# Mutating a minibinder against a PqqD family protein

The target is a PqqD family protein from Paracoccaceae.

Target sequence: MSKNKFEVPSESIVHEEFDGDLVILNLETGQYFGLNLTASLIWNALMQGASADSLASINGISSTLQSFITRLVDLGLVVETTSPGTQPDPVLKKSLEDASAAPDLEIYDDLSDLILADPIHDVDNAEGWPKMPGQS

Starting binder sequence: QERRRRRFRRLIREAIEFVRERFKDRDRRQLIKLLFILIRFLYDLMKHGEDPEDLIEEAMERIEKHVDDLDEDELEEIRDFLRYLVREARQ

A model of the two together, with the target as the first chain:
């Protein structure tokens, strides 16, 4: 388990709680994600700087935590940093201990046309800018 | 860029509050769609170079396409909020 903090990779990743469950928005891909309570608590712990290692001791999530964090990384929602993580906030840790369901995340793509209005060449051409040639 | 990042986060929180206060009775997925479109509007607005009026009309078209059962008064309220966001982003 990682002992480091995780963080969101850009300002385009936004989260909001609705009725106790978290929704995460990726403004660049058009995807949005619904997290159940357990997943929301894990996300909140990561955003507070908790390490995966610090959460792994919590019996209700110990068997599913690694795969869930790997899924968050694969979806581009978090990245591991080089900074040491901390223990979760005691209130949040208690909430995770009381949660009984495995963490779960749903992916929604029905807003992807917001991204298609932006020309694909605009993004690709920006990354393919000619480098200044080394002059002799 | 730190000032722009702080402003962006502040205006996101205002958009969240707008959706929560004005449209709280709606289906949850409808609210999330509205929120997504508002936050994407802010993101595009803060990137520079685009005409704010064009961005407003694009956002309104996307809202009308993806968010069900908005009446004329609600659409005008959303449009006024987008104009507010333009004004605040210029601070």
């Amino acid at each position: 388990m990682s002992k480091n903090k995780f963080e969101v990779p850009s300002e385009s990743i936004v989260h909001e709680e609705f009725d106790g469950d978290l929704v995460i928005l990726n403004l660049e891909t058009g995807q949005y994600f619904g997290l159940n309570l357990t997943a929301s608590l894990i996300w909140n712990a990561l955003m507070q700087g908790a390490s995966a290692d610090s959460l792994a001791s919590i019996n209700g999530i110990s068997s599913t935590l690694q795969s869930f964090i790997t899924r968050l990384v694969d979806l581009g929602l978090v990245v591991e940093t080089t900074s040491p993580g901390t223990q979760p906030d005691p209130v949040l840790k208690k909430s995770l201990e009381d949660a009984s369901a495995a963490p779960d995340l749903e992916i929604y793509d029905d807003l992807s046309d917001l991204i298609l209005a932006d020309p694909i060449h605009d993004v690709d051409n920006a990354e393919g800018w000619p480098k200044m040639p080394g002059q002799s | 860029q730190e000032r722009r990042r702080r402003r962006f986060r502040r205006l996101i929180r205002e958009a969240i509050e707008f959706v929560r206060e004005r449209f709280k009775d709606r289906d949850r997925r409808q609210l999330i769609k509205l929120l997504f479109i508002l936050i994407r509007f802010l993101y595009d607005l803060m990137k520079h170079g685009e005409d704010p009026e064009d961005l407003i009309e694009e956002a309104m078209e996307r809202i009308e396409k993806h968010v069900d059962d908005l009446d004329e008064d609600e659409l005008e309220e959303i449009r006024d909020f987008l104009r507010y966001l333009v004004r605040e982003a210029r601070q």

All structures and outcomes here are computed rather than measured, with each change in binding reflecting how a structure prediction model rated that variant's interface.

## Design 1: F36L

Phe36, on the binder's second helix, rested against the target's Leu25, Asn26, Leu27, Gly30, Tyr32, Leu111 and Leu114. Changing it to leucine ranked worse, so the starting sequence remained the template. The model could not place the variant with confidence. Leucine is hydrophobic too, but it probably could not cover this broad patch as the flat ring did.

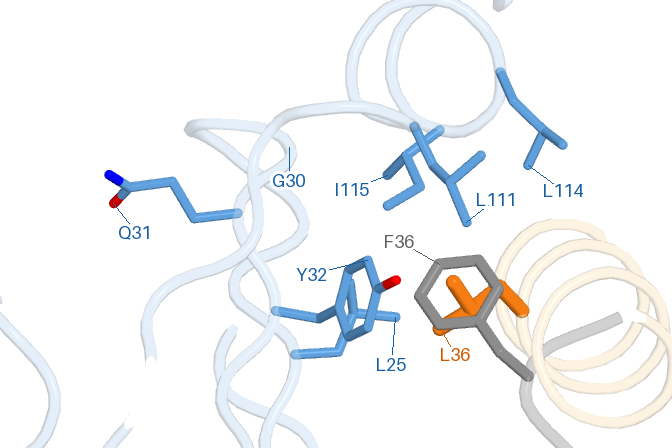
F36L near the target's Leu25, Tyr32, Leu111 and Leu114, with the old side chain in gray, the new one in orange and target residues in blue. In every panel, a dashed line is a polar contact in that particular model; only those that persist from model to model count as bonds in the text.

## Design 2: R40Y

One turn along the same helix, Arg40 lay against the target's Leu27 and hydrogen-bonded to its backbone. Tyrosine here was predicted to boost binding, and the variant became the template.

Tyr40 kept the Leu27 contact, also packed against the target's Leu114, and hydrogen-bonded to that residue's backbone instead. A ring with a polar tip plausibly suits a spot between two leucines better than a charged chain does. Elsewhere, the binder's Arg20 gained a salt bridge to the target's Asp19.

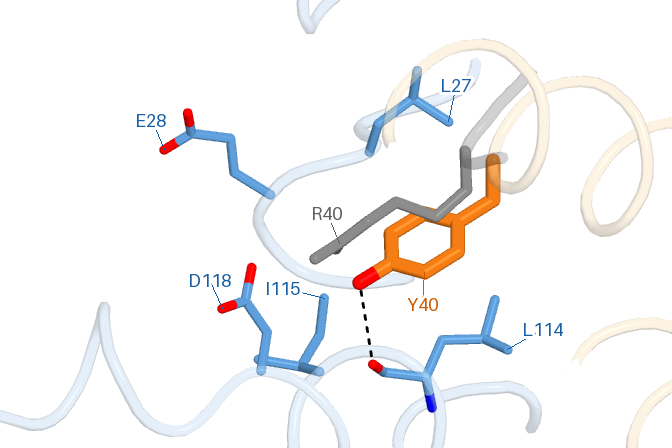
R40Y with the target's Leu27, Leu114 and Asp118.

## Design 3: R28V

Arg28, near the start of helix 2, only grazed the target's Phe18 and Asp21. Valine in its place ranked far worse and was dropped.

No reliable pose emerged, and such light contacts don't explain so large a loss. Arginine may have helped through its reach and positive charge beside an acidic stretch of the target.

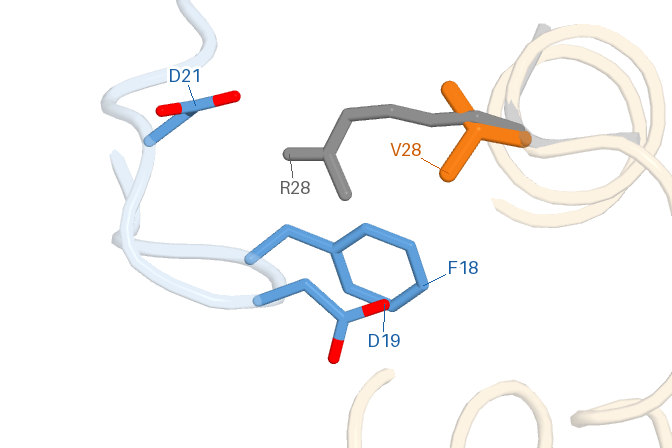
R28V laid onto the template's pose, near the target's Phe18, Asp19 and Asp21.

## Design 4: R5H

On helix 1, Arg5 packed against the target's Glu11 and formed a salt bridge with it. The mutation to histidine left predicted binding about the same, and the template kept Arg5.

His5 hydrogen-bonded to Glu11 and also touched the target's Trp129, while the binder's Arg20 lost its salt bridge to the target's Asp19. The gains and losses may have cancelled, or this position may matter little.

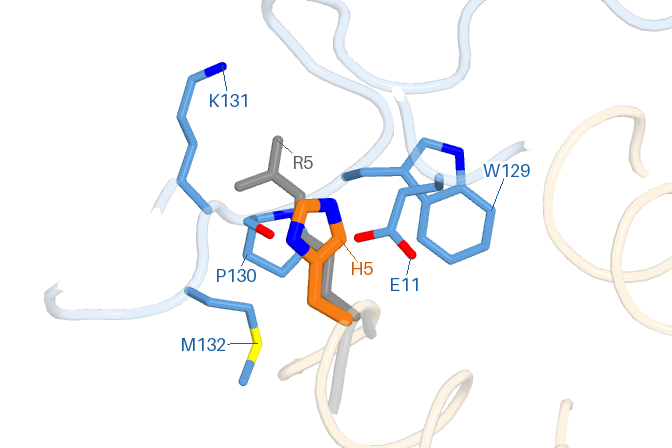
R5H with the target's Glu11 and Trp129, the old binder laid onto the new pose.

## Design 5: R28W

Tryptophan replaced the binder's Arg28, which had been brushing the target's Phe18 and Asp21. This was computed to be unfavorable and was not kept.

Trp28 settled against the target's Val23, Tyr32, Gly34 and Tyr108, and the binder shifted. On helix 1, Ile12 lost the target's Glu16 and Val19 lost its Phe18. New packing apparently did not make up for the disturbance. Valine and tryptophan both removed a flexible, positive side chain, which may be their shared drawback.

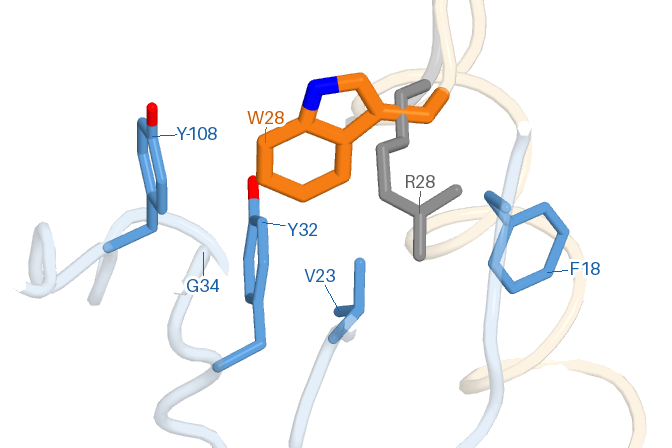
R28W with the target's Phe18, Val23, Tyr32 and Tyr108, the old binder laid onto the new pose.

## Design 6: K33R

Lys33, on helix 2, formed a salt bridge with the target's Asp110 and lay along its Tyr32 and Leu111. Despite conserving the charge, arginine was predicted to diminish binding, so lysine stayed.

Arg33 held on to Asp110 and Leu111 but lost Tyr32, and the binder's Ile39 came away from the target's Leu25. The broader guanidinium group may have fitted less neatly than lysine's slim tip.

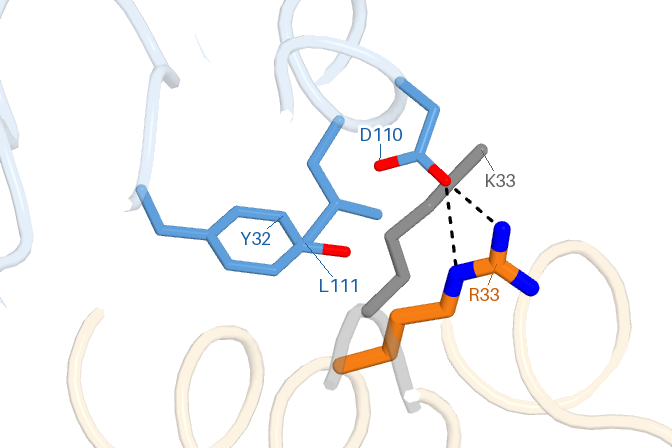
K33R beside the target's Tyr32, Asp110 and Leu111.

## Design 7: I32E

The binder's Ile32 nestled among the target's Phe18, Val23 and Tyr32. With glutamate there, the design ranked worse and was set aside.

Glu32 still reached Val23 and Tyr32, but no longer Phe18. The likely cost was placing a carboxylate on a hydrophobic surface, where it would shed water without gaining a charged partner.

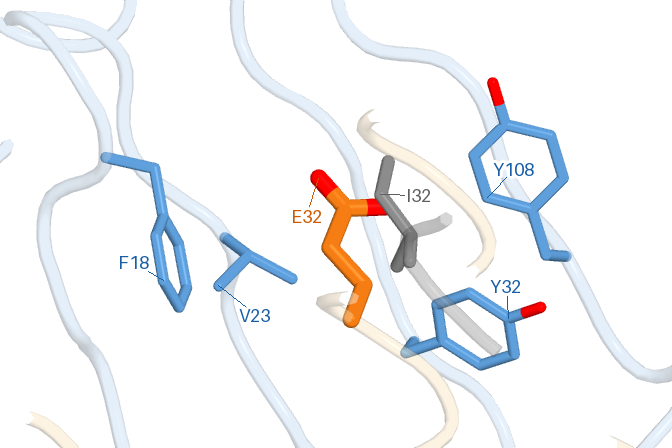
I32E among the target's Phe18, Val23 and Tyr32.

## Design 8: F36V

Valine was substituted for the binder's Phe36, whose ring spanned the target's Leu25, Leu27, Gly30, Tyr32, Leu111 and Leu114. The mutation came out as unfavorable in the prediction, leaving the template unchanged.

Val36 retained only Leu25, Tyr32 and Leu111. It was presumably too short to fill the site.

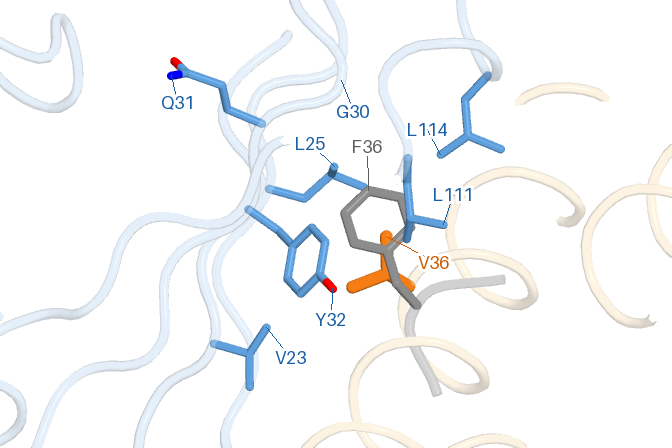
F36V with the target's Leu25, Gly30, Tyr32, Leu111 and Leu114.

## Design 9: Y40N

The binder's Tyr40 packed against the target's Leu27 and Leu114 and hydrogen-bonded to the Leu114 backbone. Asparagine ranked worse, and tyrosine was retained.

Asn40 hardly reached either leucine and lost the hydrogen bond. Being able to donate such a bond was evidently not enough without tyrosine's length and nonpolar surface.

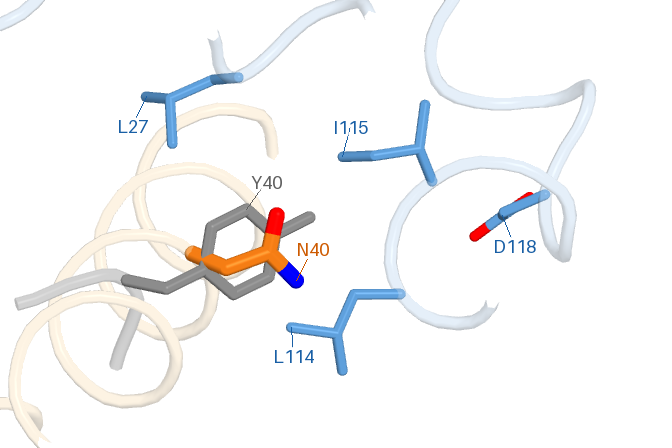
Y40N near the target's Leu27 and Leu114.

## Design 10: R62K

On helix 3, Arg62 leaned on the target's Leu114. Swapping it for lysine made no real difference to the ranking, and the swap was not carried forward.

Lys62 made the same contact, as a similarly long side chain might. The binder's Ile37 also picked up Leu114, while its Arg20 lost the salt bridge to the target's Asp19.

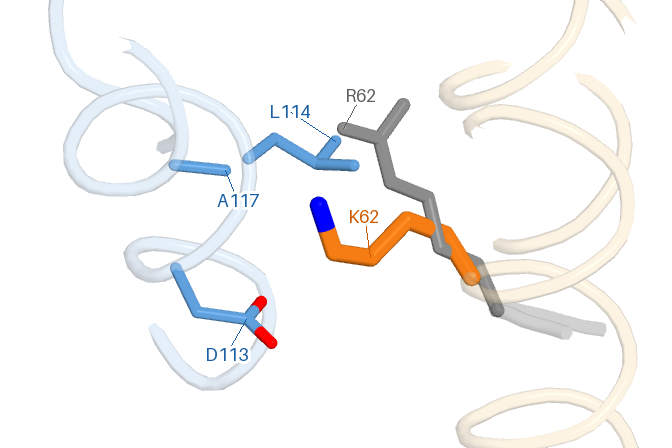
R62K next to the target's Asp113 and Leu114.

## Design 11: K33E

This mutation reversed the charge of the binder's Lys33, which paired with the target's Asp110 and touched its Tyr32 and Leu111. Predicted binding fell sharply, and the template stood.

The variant's placement was too uncertain to read contacts from. Most likely, glutamate turned the attraction to Asp110 into repulsion.

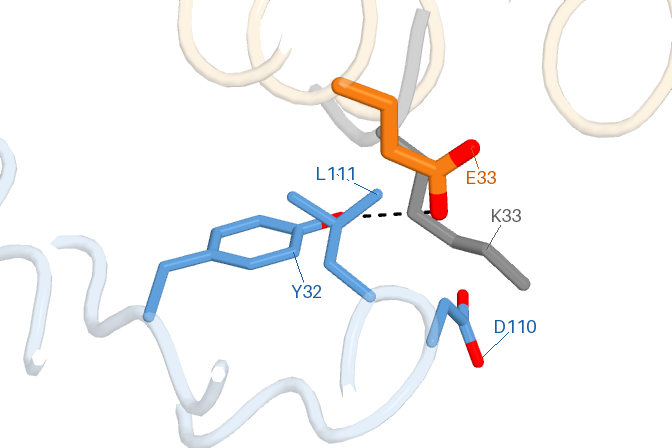
K33E with the target's Tyr32, Asp110 and Leu111.

## Design 12: I39V

Ile39, on helix 2, packed against the target's Val14, Leu25 and Leu27. Trimming it to valine ranked better, giving a new template with both R40Y and I39V.

Val39 touched the same residues, so the contacts don't explain the gain. Perhaps the smaller side chain sat more comfortably in a snug hydrophobic spot.

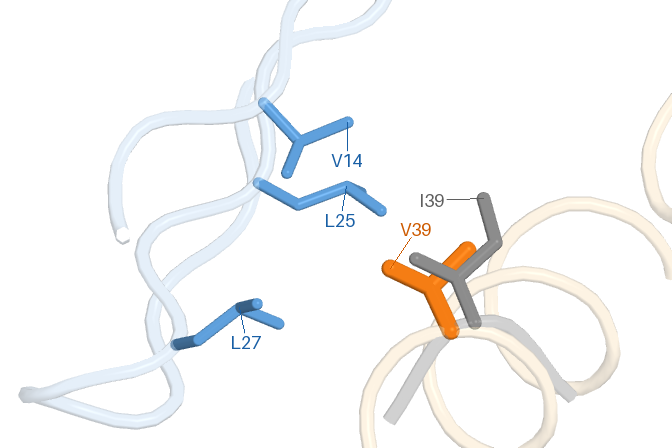
I39V against the target's Val14, Leu25 and Leu27.

## Design 13: F36I

Isoleucine took the place of the binder's Phe36, which covered the target's Leu25, Asn26, Leu27, Gly30, Tyr32, Leu111 and Leu114. The result was computed to be strongly unfavorable and was discarded.

Ile36 kept only Leu25, Tyr32 and Leu111, and the pose moved. The binder's Val39 lost the target's Leu27, and its Arg29 lost a hydrogen bond to the target's Tyr32. With leucine, valine and isoleucine all falling short, the site seemed to need the ring's size and shape as well as its hydrophobicity.

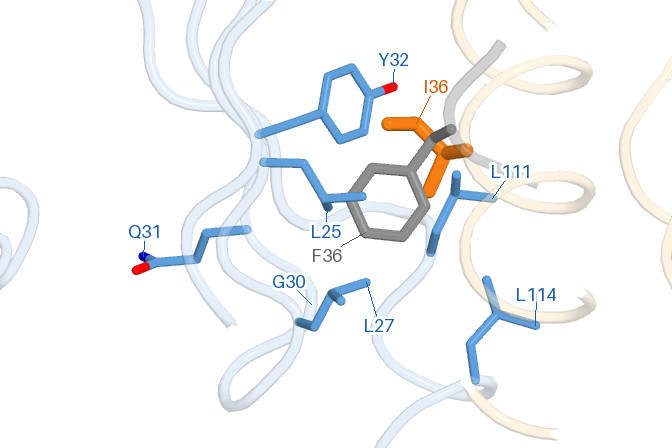
F36I with the target's Leu25, Leu27, Tyr32, Leu111 and Leu114.

## Design 14: K33T

The binder's Lys33, salt-bridged to the target's Asp110 and resting on its Tyr32 and Leu111, became threonine. This design ranked far worse, so the template kept lysine.

Thr33 touched only Leu111. Nearby, the binder's Arg28 and Arg29 lost their hydrogen bonds to the target's Phe18 backbone and Tyr32, respectively. Both uncharged and negative replacements fared very badly, and arginine less so, suggesting that positive charge mattered most and lysine's shape refined the fit.

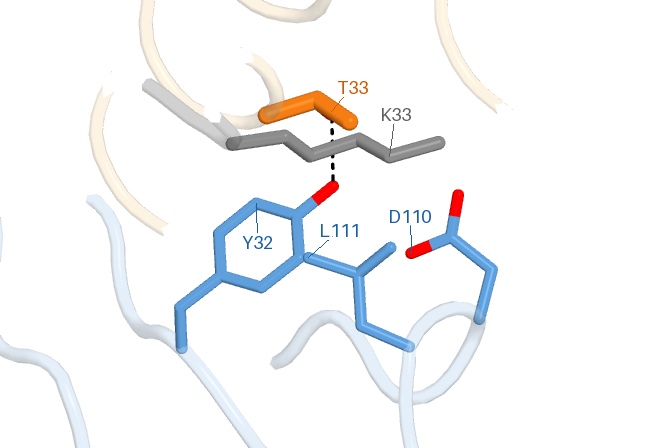
K33T near the target's Tyr32, Asp110 and Leu111.

## Design 15: R62K

The binder's Arg62, still against the target's Leu114, was again changed to lysine, now in the template carrying Val39. This time the mutation was predicted to diminish binding, and it was not adopted.

Lys62 kept its own contact, but the binder's Tyr40 stopped packing on Leu114. Arginine may have helped seat that tyrosine, although the earlier neutral result suggests that any such role depends on context.

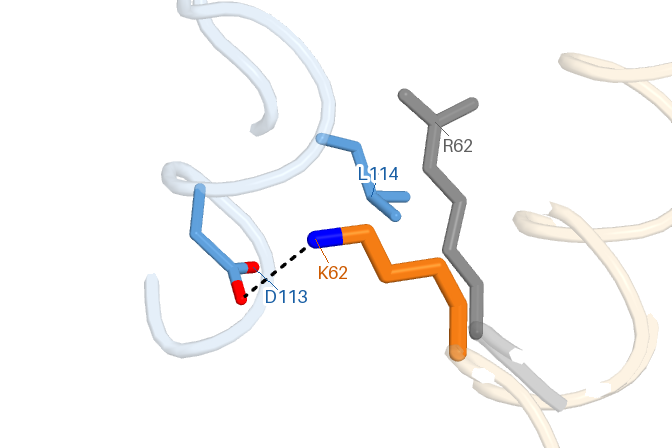
R62K beside the target's Asp113 and Leu114.

## Design 16: H48Y

His48, at the far end of helix 2, had no consistent contact with the target. Tyrosine there was computed to be favorable and joined the template.

Tyr48 packed against the target's His121 and Asp124. The binder's Tyr40 also gained packing and a hydrogen bond with His121, and its Leu35 regained contact with the target's Phe18. The longer aromatic side chain probably extended the interface onto a target helix that histidine had not engaged.

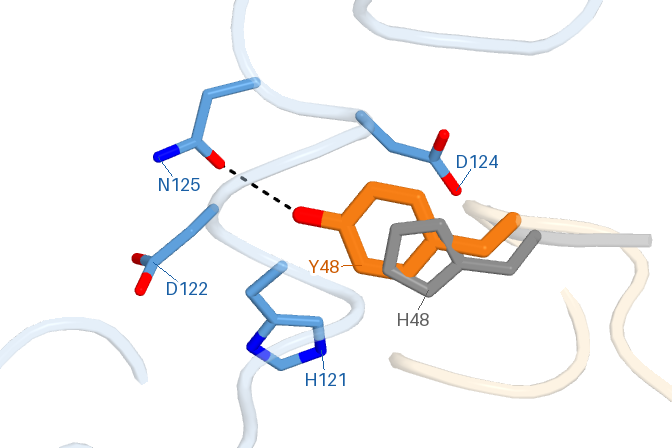
H48Y with the target's His121 and Asp124.

## What this target wants from a binder

The best design combined R40Y, I39V and H48Y. It ranked far better than the start, with a confidently predicted interface.

Final binder sequence: QERRRRRFRRLIREAIEFVRERFKDRDRRQLIKLLFILVYFLYDLMKYGEDPEDLIEEAMERIEKHVDDLDEDELEEIRDFLRYLVREARQ

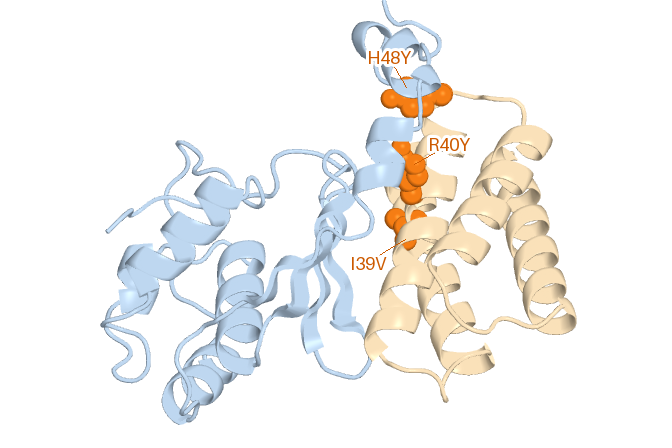
The whole final complex, with the target in pale blue, the binder in pale orange and the side chains that differ from the start as orange spheres.

The predictions favor an interface carried by the binder's second helix. At its core, they favor phenylalanine at 36 over the target's Leu25, Tyr32, Leu111 and Leu114, flanked by hydrophobic Ile32 against the target's Phe18 and Val23, and compact Val39 against its Leu25 and Leu27. Tyrosines at binder positions 40 and 48 add modelled packing and reach to the target's His121.

Near the target's acidic residues, the predictions favor positive side chains, especially lysine at 33 for Asp110. Arginine was preferred at 28 and was the safer choice at 62, while position 5 tolerated histidine.

The changes to avoid, as computed, are smaller aliphatic residues at 36, a negative charge at 32 or 33, a short polar residue at 33 or 40, and valine or tryptophan at 28. Even arginine for lysine at 33 was predicted to weaken binding, so matching the charge alone may not be enough.